Client: The target is ubiquitinyl hydrolase 1 from Gigasporaceae, possibly just one domain of it: MPQIGDVIANTYQRPVYFFLLQINLTFLPHHHPLNRNEALTLAFINNNHYVAMVLRPGTPVSPIINRWTQFATLAAIRWRLLIQDRIDKFLLISGSANETDLENKSINIS

The starting design is a 76-residue minibinder: SRFIRETNEDFIEIIQLAKENGMDKLADYARKKKDEILRIASKGSPSAYEEAERLISKFIKNTIAYLENPGFKLNQ

A model of the two together, with the target as the first chain:
Amino acid sequence: MPQIGDVIANTYQRPVYFFLLQINLTFLPHHHPLNRNEALTLAFINNNHYVAMVLRPGTPVSPIINRWTQFATLAAIRWRLLIQDRIDKFLLISGSANETDLENKSINIS
Amino acid sequence: SRFIRETNEDFIEIIQLAKENGMDKLADYARKKKDEILRIASKGSPSAYEEAERLISKFIKNTIAYLENPGFKLNQ
Repeated sequence: MPQIGDVIANTYQRPVYFFLLQINLTFLPHHHPLNRNEALTLAFINNNHYVAMVLRPGTPVSPIINRWTQFATLAAIRWRLLIQDRIDKFLLISGSANETDLENKSINIS
Repeated sequence: SRFIRETNEDFIEIIQLAKENGMDKLADYARKKKDEILRIASKGSPSAYEEAERLISKFIKNTIAYLENPGFKLNQ
């Protein structure tokens, strides 16, 4: 379960990417400025195993799923800028570009 | 002061990254907000630091909104 991605990203001061069967998750540090730490990329495979992966440069990454926007400091904005082009590529591939907007239709999850 | 130095350094790097990504409107917005925030903070009073922090929080919120939708107006 990757809900601890915020803990990992903040503790180890690096992006954390989860690649799961049906969803990808991106976590960024909330308070730490850019540094040289490499992102931690984890794939969950059959039988509940996590494996470490290395992504090719520029590989698309999902938009941030958690509430990073509520906690990010000025120092942390650079993490978001650093990966913005990869997020844009992900949205283009996933079809979100066809309906690009501000999330103009609310996503209602009840 | 440490607040002023760190804030300046953060903004300079934000501006540079925005330019590298071709986000000229964001870079201009960040430069303008950097100058405003640092001018206010230079007054040195607790109320000046509180106002600077409020402006930083608004800058963060507006920047994230812009990154999610480039049609968002960077006005404040």

Where do they meet?

Consultant: Mainly along a helical stretch of the target, from Trp68 to Asp85. The binder's first and third helices cover the target's hydrophobic Leu74, Ile77 and Leu81, with Arg78, Arg80 and Gln84 alongside. All structures and outcomes here are computed, and none comes from a binding measurement. Each trial is compared with the best design so far, the reference.

Client: The first trial puts valine in place of the binder's Thr7, which only grazes target Leu74. What happens?

Consultant: Predicted affinity is essentially unchanged, so the starting design remains the reference. Valine is just as peripheral, which probably explains why trading a hydroxyl for a methyl matters little.

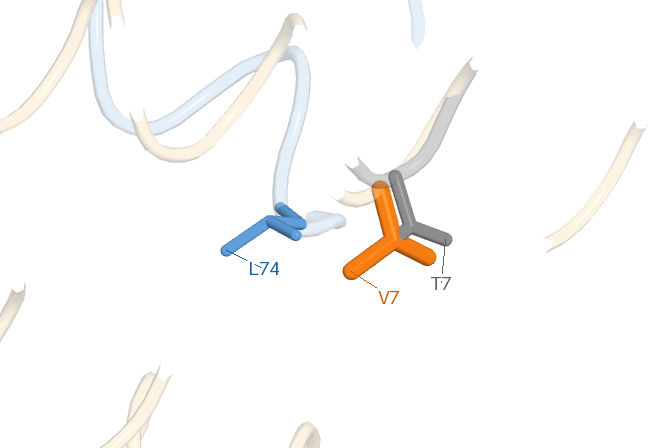
Valine in place of Thr7 near target Leu74, with the old side chain gray, the new one orange and target residues blue. Each close-up shows one of several predicted models, with close polar atoms joined by dashes; a bond that most other predictions lack is treated as absent in the text.

Client: What about tyrosine in place of both Met23 and Thr63? The loop methionine rests against target Gln84, and the third-helix threonine hardly reaches target Ile77.

Consultant: Predicted affinity increases, and this becomes the reference. Tyr63 lies against target Ile77, while Tyr23 and binder Asn21 meet target Leu81. Binder Asp10 loses its salt bridge to target Arg78, and binder Ile64 its contact with Ile77. Better coverage of hydrophobic surface may outweigh those losses, though neither mutation can be credited alone.

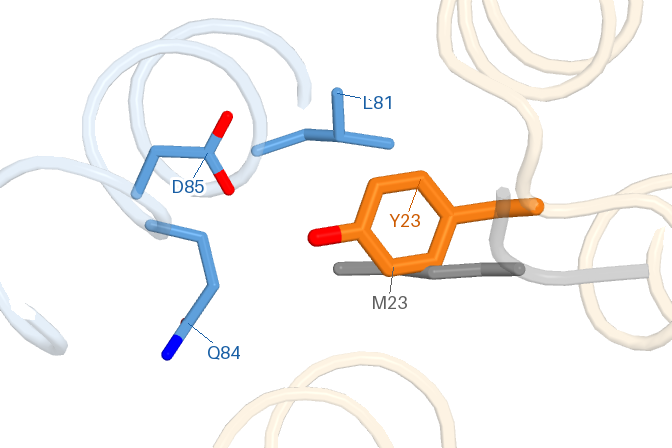
Tyrosine in place of Met23, with target Leu81, Gln84 and Asp85.

Client: And serine in place of that Tyr23, which covers target Leu81?

Consultant: A large predicted loss. No reliable bound arrangement emerges, perhaps because serine is too small and polar to cover the leucine.

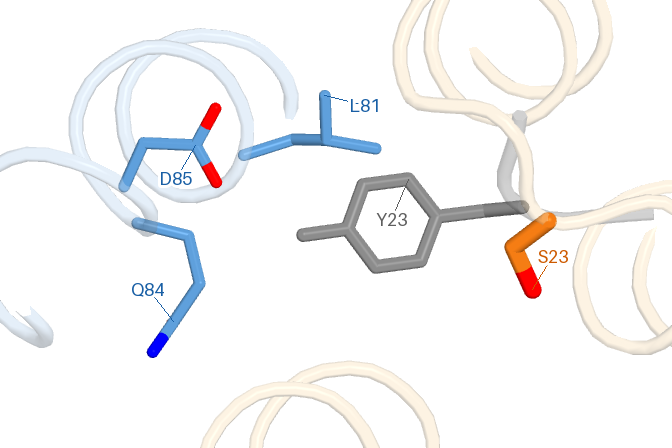
Serine in place of Tyr23, with target Leu81, Gln84 and Asp85.

Client: Leu17, in the first helix, contacts target Arg78, Leu81 and Leu82. How does isoleucine in its place fare?

Consultant: It underperforms in silico. Isoleucine keeps those partners and binder Asp10 regains its salt bridge, so the contacts don't explain the result. Branching next to the backbone may suit the helix less well.

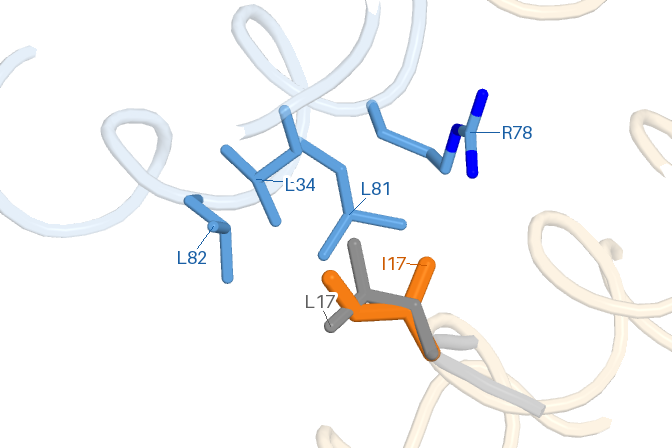
Isoleucine in place of Leu17, with target Leu34, Arg78, Leu81 and Leu82.

Client: Next is phenylalanine in place of Glu13, a first-helix residue that lies against target Arg78 and forms a salt bridge with it.

Consultant: The modelled interaction gets much weaker. The binder docks differently, with Phe13 on target Ile4 and Ile8. An exposed aromatic ring may favor a competing hydrophobic patch.

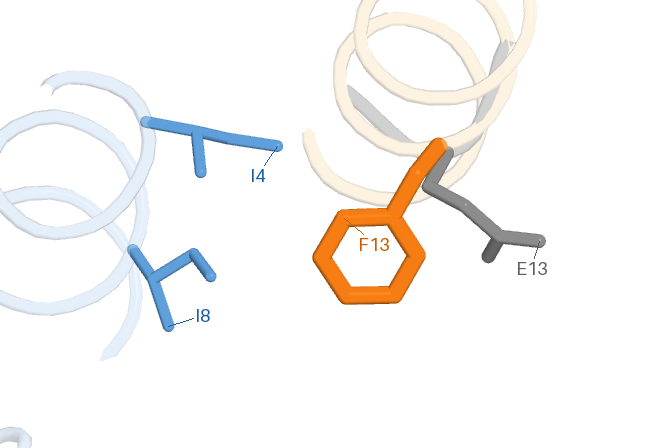
Phenylalanine in place of Glu13, with target Ile4 and Ile8.

Client: What of leucine in place of Ile14, with tyrosine in place of Leu67? Ile14 touches target Leu74, Ile77 and Arg78. Leu67, in the third helix, touches target Arg80 and Leu81 and makes a backbone hydrogen bond to Gln84.

Consultant: Predicted affinity is far lower. The binder shifts: Leu14 retains Leu74 and Ile77, and Tyr67 retains only Leu81. Binder Ile64 picks up target Arg80, but binder Leu17, Asn21 and Tyr23 all lose Leu81. The new shapes probably disturb a close fit, with each mutation's share unclear.

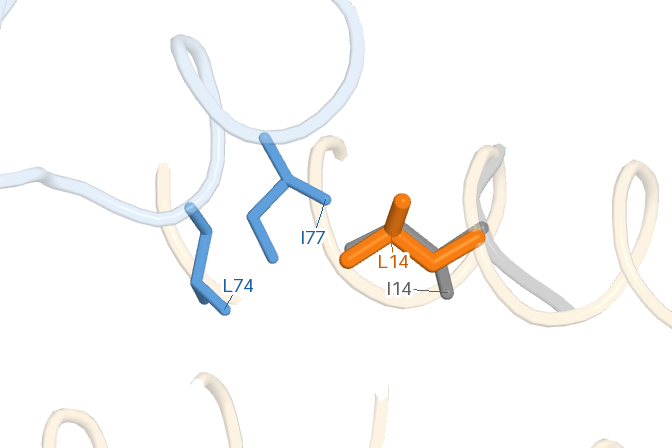
Leucine in place of Ile14, with target Leu74 and Ile77.

Client: Then valine in place of Ile64 and arginine in place of Glu68, both in the third helix. Ile64 sits against target Trp68 and Thr69, while Glu68 just brushes target Arg80.

Consultant: Predicted affinity decreases sharply. The binder relocates, with Val64 against target Asn10 and His30 and making a backbone hydrogen bond to His31, which Arg68 also touches. Reduced bulk, reversed charge or both could be responsible.

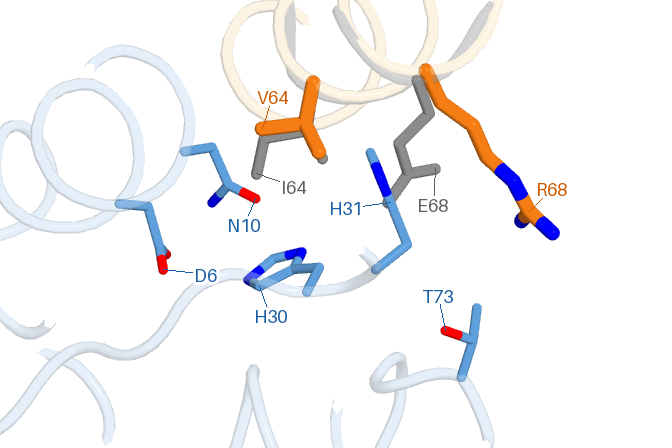
Valine in place of Ile64 and arginine in place of Glu68, with target Asn10, His30 and His31.

Client: How about isoleucine in place of Asp10, with tyrosine in place of Leu67? Asp10, in the first helix, contacts target Leu74 and Ala75; Leu67 meets target Arg80, Leu81 and Gln84.

Consultant: The pair underperforms badly in silico. There is no dependable complex to inspect. Both trials containing Tyr67 fare poorly, but neither isolates it.

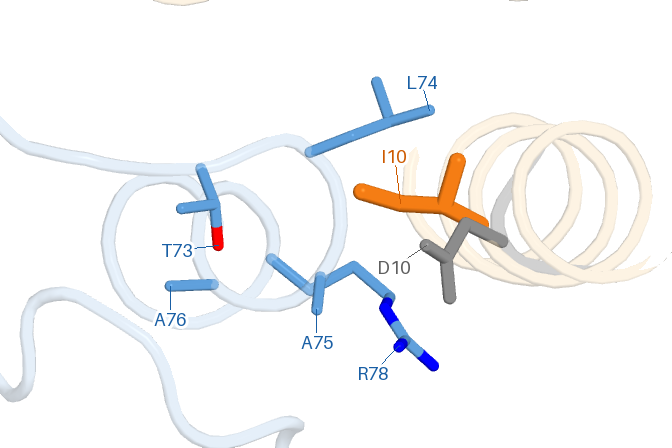
Isoleucine in place of Asp10, with target Leu74, Ala75 and Arg78.

Client: And aspartate in place of Tyr23, with methionine in place of Leu67? Both existing residues lean on target Leu81.

Consultant: The predicted loss is large, and the binder's placement becomes uncertain. A charge near Leu81 and a more flexible chain at position 67 could each loosen the packing.

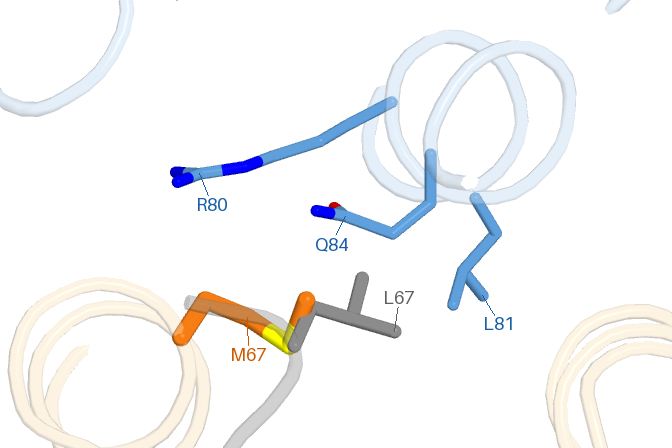
Methionine in place of Leu67, with target Arg80, Leu81 and Gln84.

Client: What does valine in place of Asp10 do alone, where the aspartate meets target Leu74 and Ala75?

Consultant: Predicted affinity is much lower, with no convincing docking. The reference lacks the Asp10 salt bridge, so losing that bond isn't the explanation. Negative charge near target Arg78 may still help, or branched valine may fit poorly.

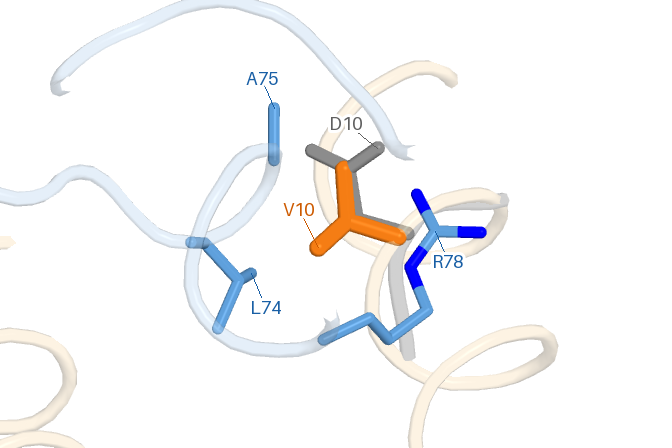
Valine in place of Asp10, with target Leu74, Ala75 and Arg78.

Client: Ile56, in the third helix, rests on target Leu74. What about methionine in its place?

Consultant: The modelled interaction gets far weaker. Methionine still touches Leu74, so the contacts offer no explanation. Possibly the stiffer isoleucine supports the local packing better.

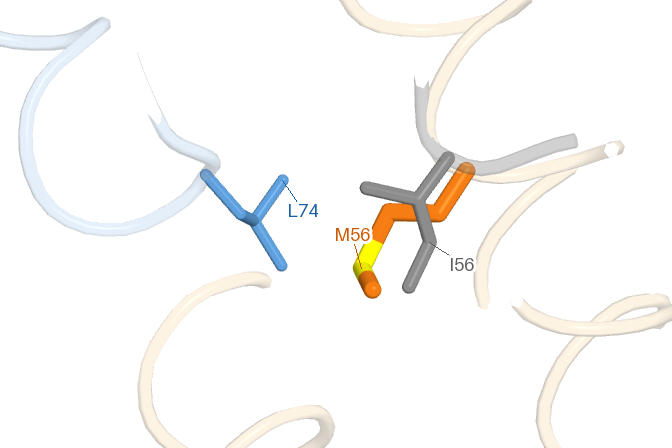
Methionine in place of Ile56, with target Leu74.

Client: Now glycine in place of Ala18 and proline in place of Glu68. The originals only skim target Leu81 and Arg80, respectively.

Consultant: This brings a steep predicted loss and no trustworthy bound structure. Both positions are helical. Glycine adds flexibility and proline lacks the backbone hydrogen that helices use for bonding, so either might destabilize the binder.

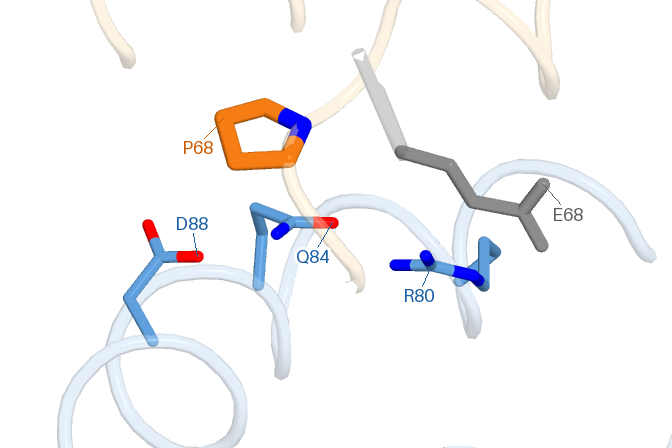
Proline in place of Glu68, with target Arg80, Gln84 and Asp88.

Client: What about phenylalanine in place of Tyr63, which covers target Ile77, plus histidine in place of Leu67, which lies on target Arg80 and Leu81?

Consultant: Predicted affinity decreases greatly, and the binder has no well-defined position. Polar histidine may be a poor substitute for leucine, but the missing tyrosine hydroxyl could matter too.

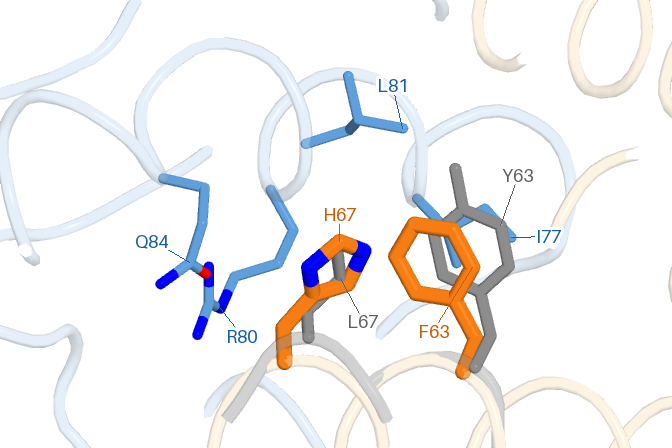
Phenylalanine in place of Tyr63 and histidine in place of Leu67, with target Ile77, Arg80, Leu81 and Gln84.

Client: Another trial has tryptophan in place of Glu13 and arginine in place of Ile60. Glu13 pairs with target Arg78; Ile60, in the third helix, contacts target Thr73, Leu74 and Ile77.

Consultant: In silico, it underperforms by a wide margin. The binder moves elsewhere: Trp13 meets target Ile4, Ile8, Leu42 and Tyr50, while Arg60 touches target Gln3 and Val7 and forms a salt bridge with Asp6. Trp13 echoes Phe13, although burying a charge at position 60 could also disfavor the original site.

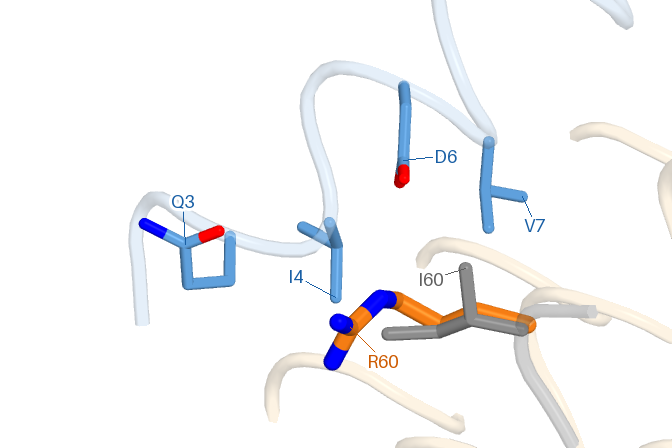
Arginine in place of Ile60, with target Gln3, Ile4, Asp6 and Val7.

Client: And tyrosine in place of Ile64, which nestles against target Trp68 and Thr69?

Consultant: Predicted affinity is far lower. No credible complex emerges; the ring may be too large for that space.

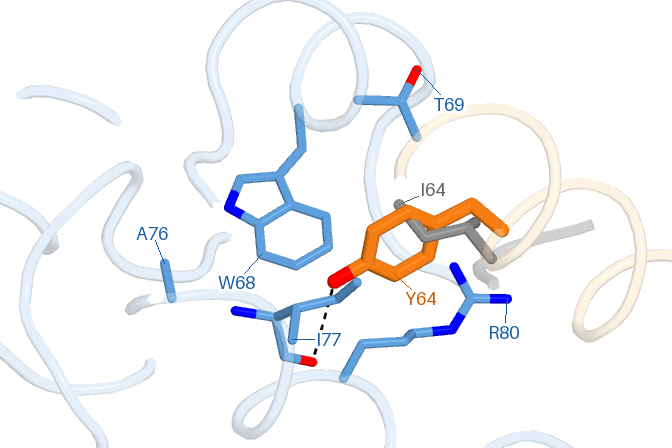
Tyrosine in place of Ile64, with target Trp68, Thr69, Ile77 and Arg80.

Client: What about glycine in place of Glu13, the salt-bridge partner of target Arg78?

Consultant: The modelled interaction gets stronger, and this becomes the reference. Gly13 scarcely reaches Arg78, so its contacts don't explain the gain. It may leave the arginine room to settle against neighboring binder residues. The Glu13 salt bridge looks dispensable, suggesting that the aromatics here suffer from what they add.

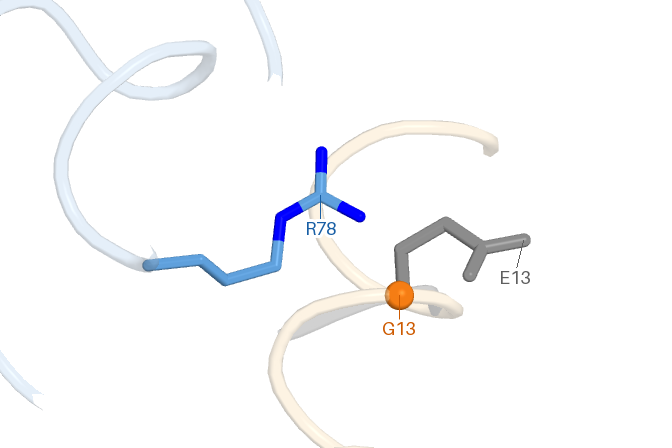
Glycine in place of Glu13, with target Arg78.

Client: And arginine in place of Glu68 by itself, where the glutamate lightly touches target Arg80?

Consultant: A large predicted loss follows. The binder docks elsewhere, with Arg68 against target His31 and making a backbone hydrogen bond to it. This resembles the earlier pairing with Val64, so the arginine alone suffices for such a move. Repulsion from Arg80 is a plausible cause.

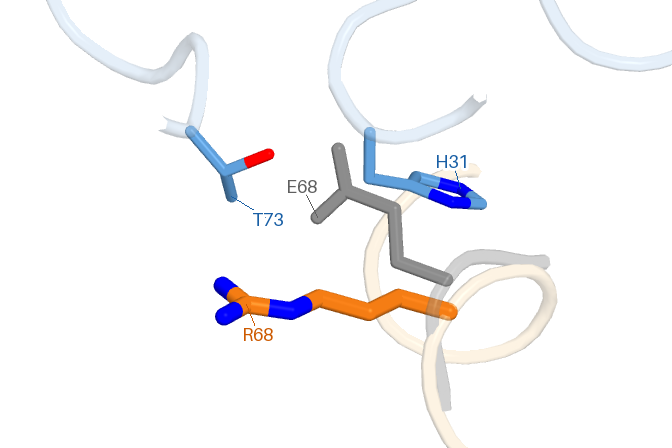
Arginine in place of Glu68, with target His31 and Thr73.

Client: Which design comes out best?

Consultant: The one with glycine in place of Glu13 and tyrosine in place of both Met23 and Thr63. Its predicted affinity is far higher than the starting design's, and its interface is modelled with confidence: SRFIRETNEDFIGIIQLAKENGYDKLADYARKKKDEILRIASKGSPSAYEEAERLISKFIKNYIAYLENPGFKLNQ

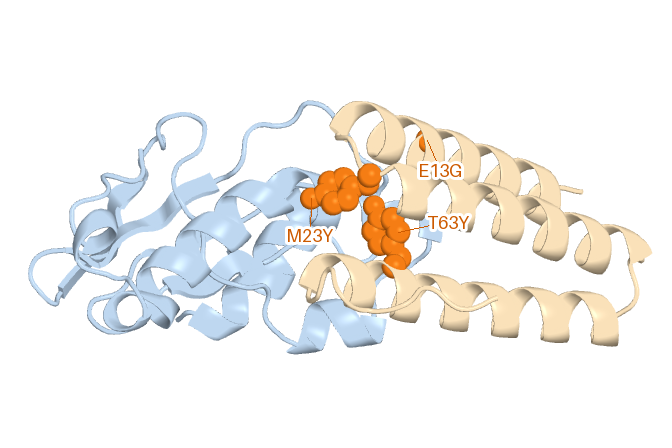
The final complex, with the target pale blue, the binder pale orange and side chains that differ from the start as orange spheres.

Client: So what does this target want from a binder?

Consultant: The predictions favor closely fitted hydrophobic cover for target Leu74, Ile77 and Leu81. Binder Phe11, Ile14, Ile56, Phe59 and Ile60 surround Leu74, and Ile14, Phe59, Ile60 and Tyr63 cover Ile77. Binder Leu17, Asn21, Tyr23, Tyr63 and Leu67 gather around Leu81, while Ile64 meets target Trp68 and Thr69. Shape seems important, since even isoleucine at 17 or methionine at 56 lowers predicted affinity.

At the binder's edges, they favor Asp10, which pairs with target Arg78 in the final model, tiny glycine at 13, and glutamate over arginine at 68. They disfavor valine at 10, aromatics at 13 or 64, and small polar residues at 23. Replacing Ile14, Ile60 or Leu67, or putting helix breakers at 18 and 68, also looks risky, though that evidence comes only from paired mutations.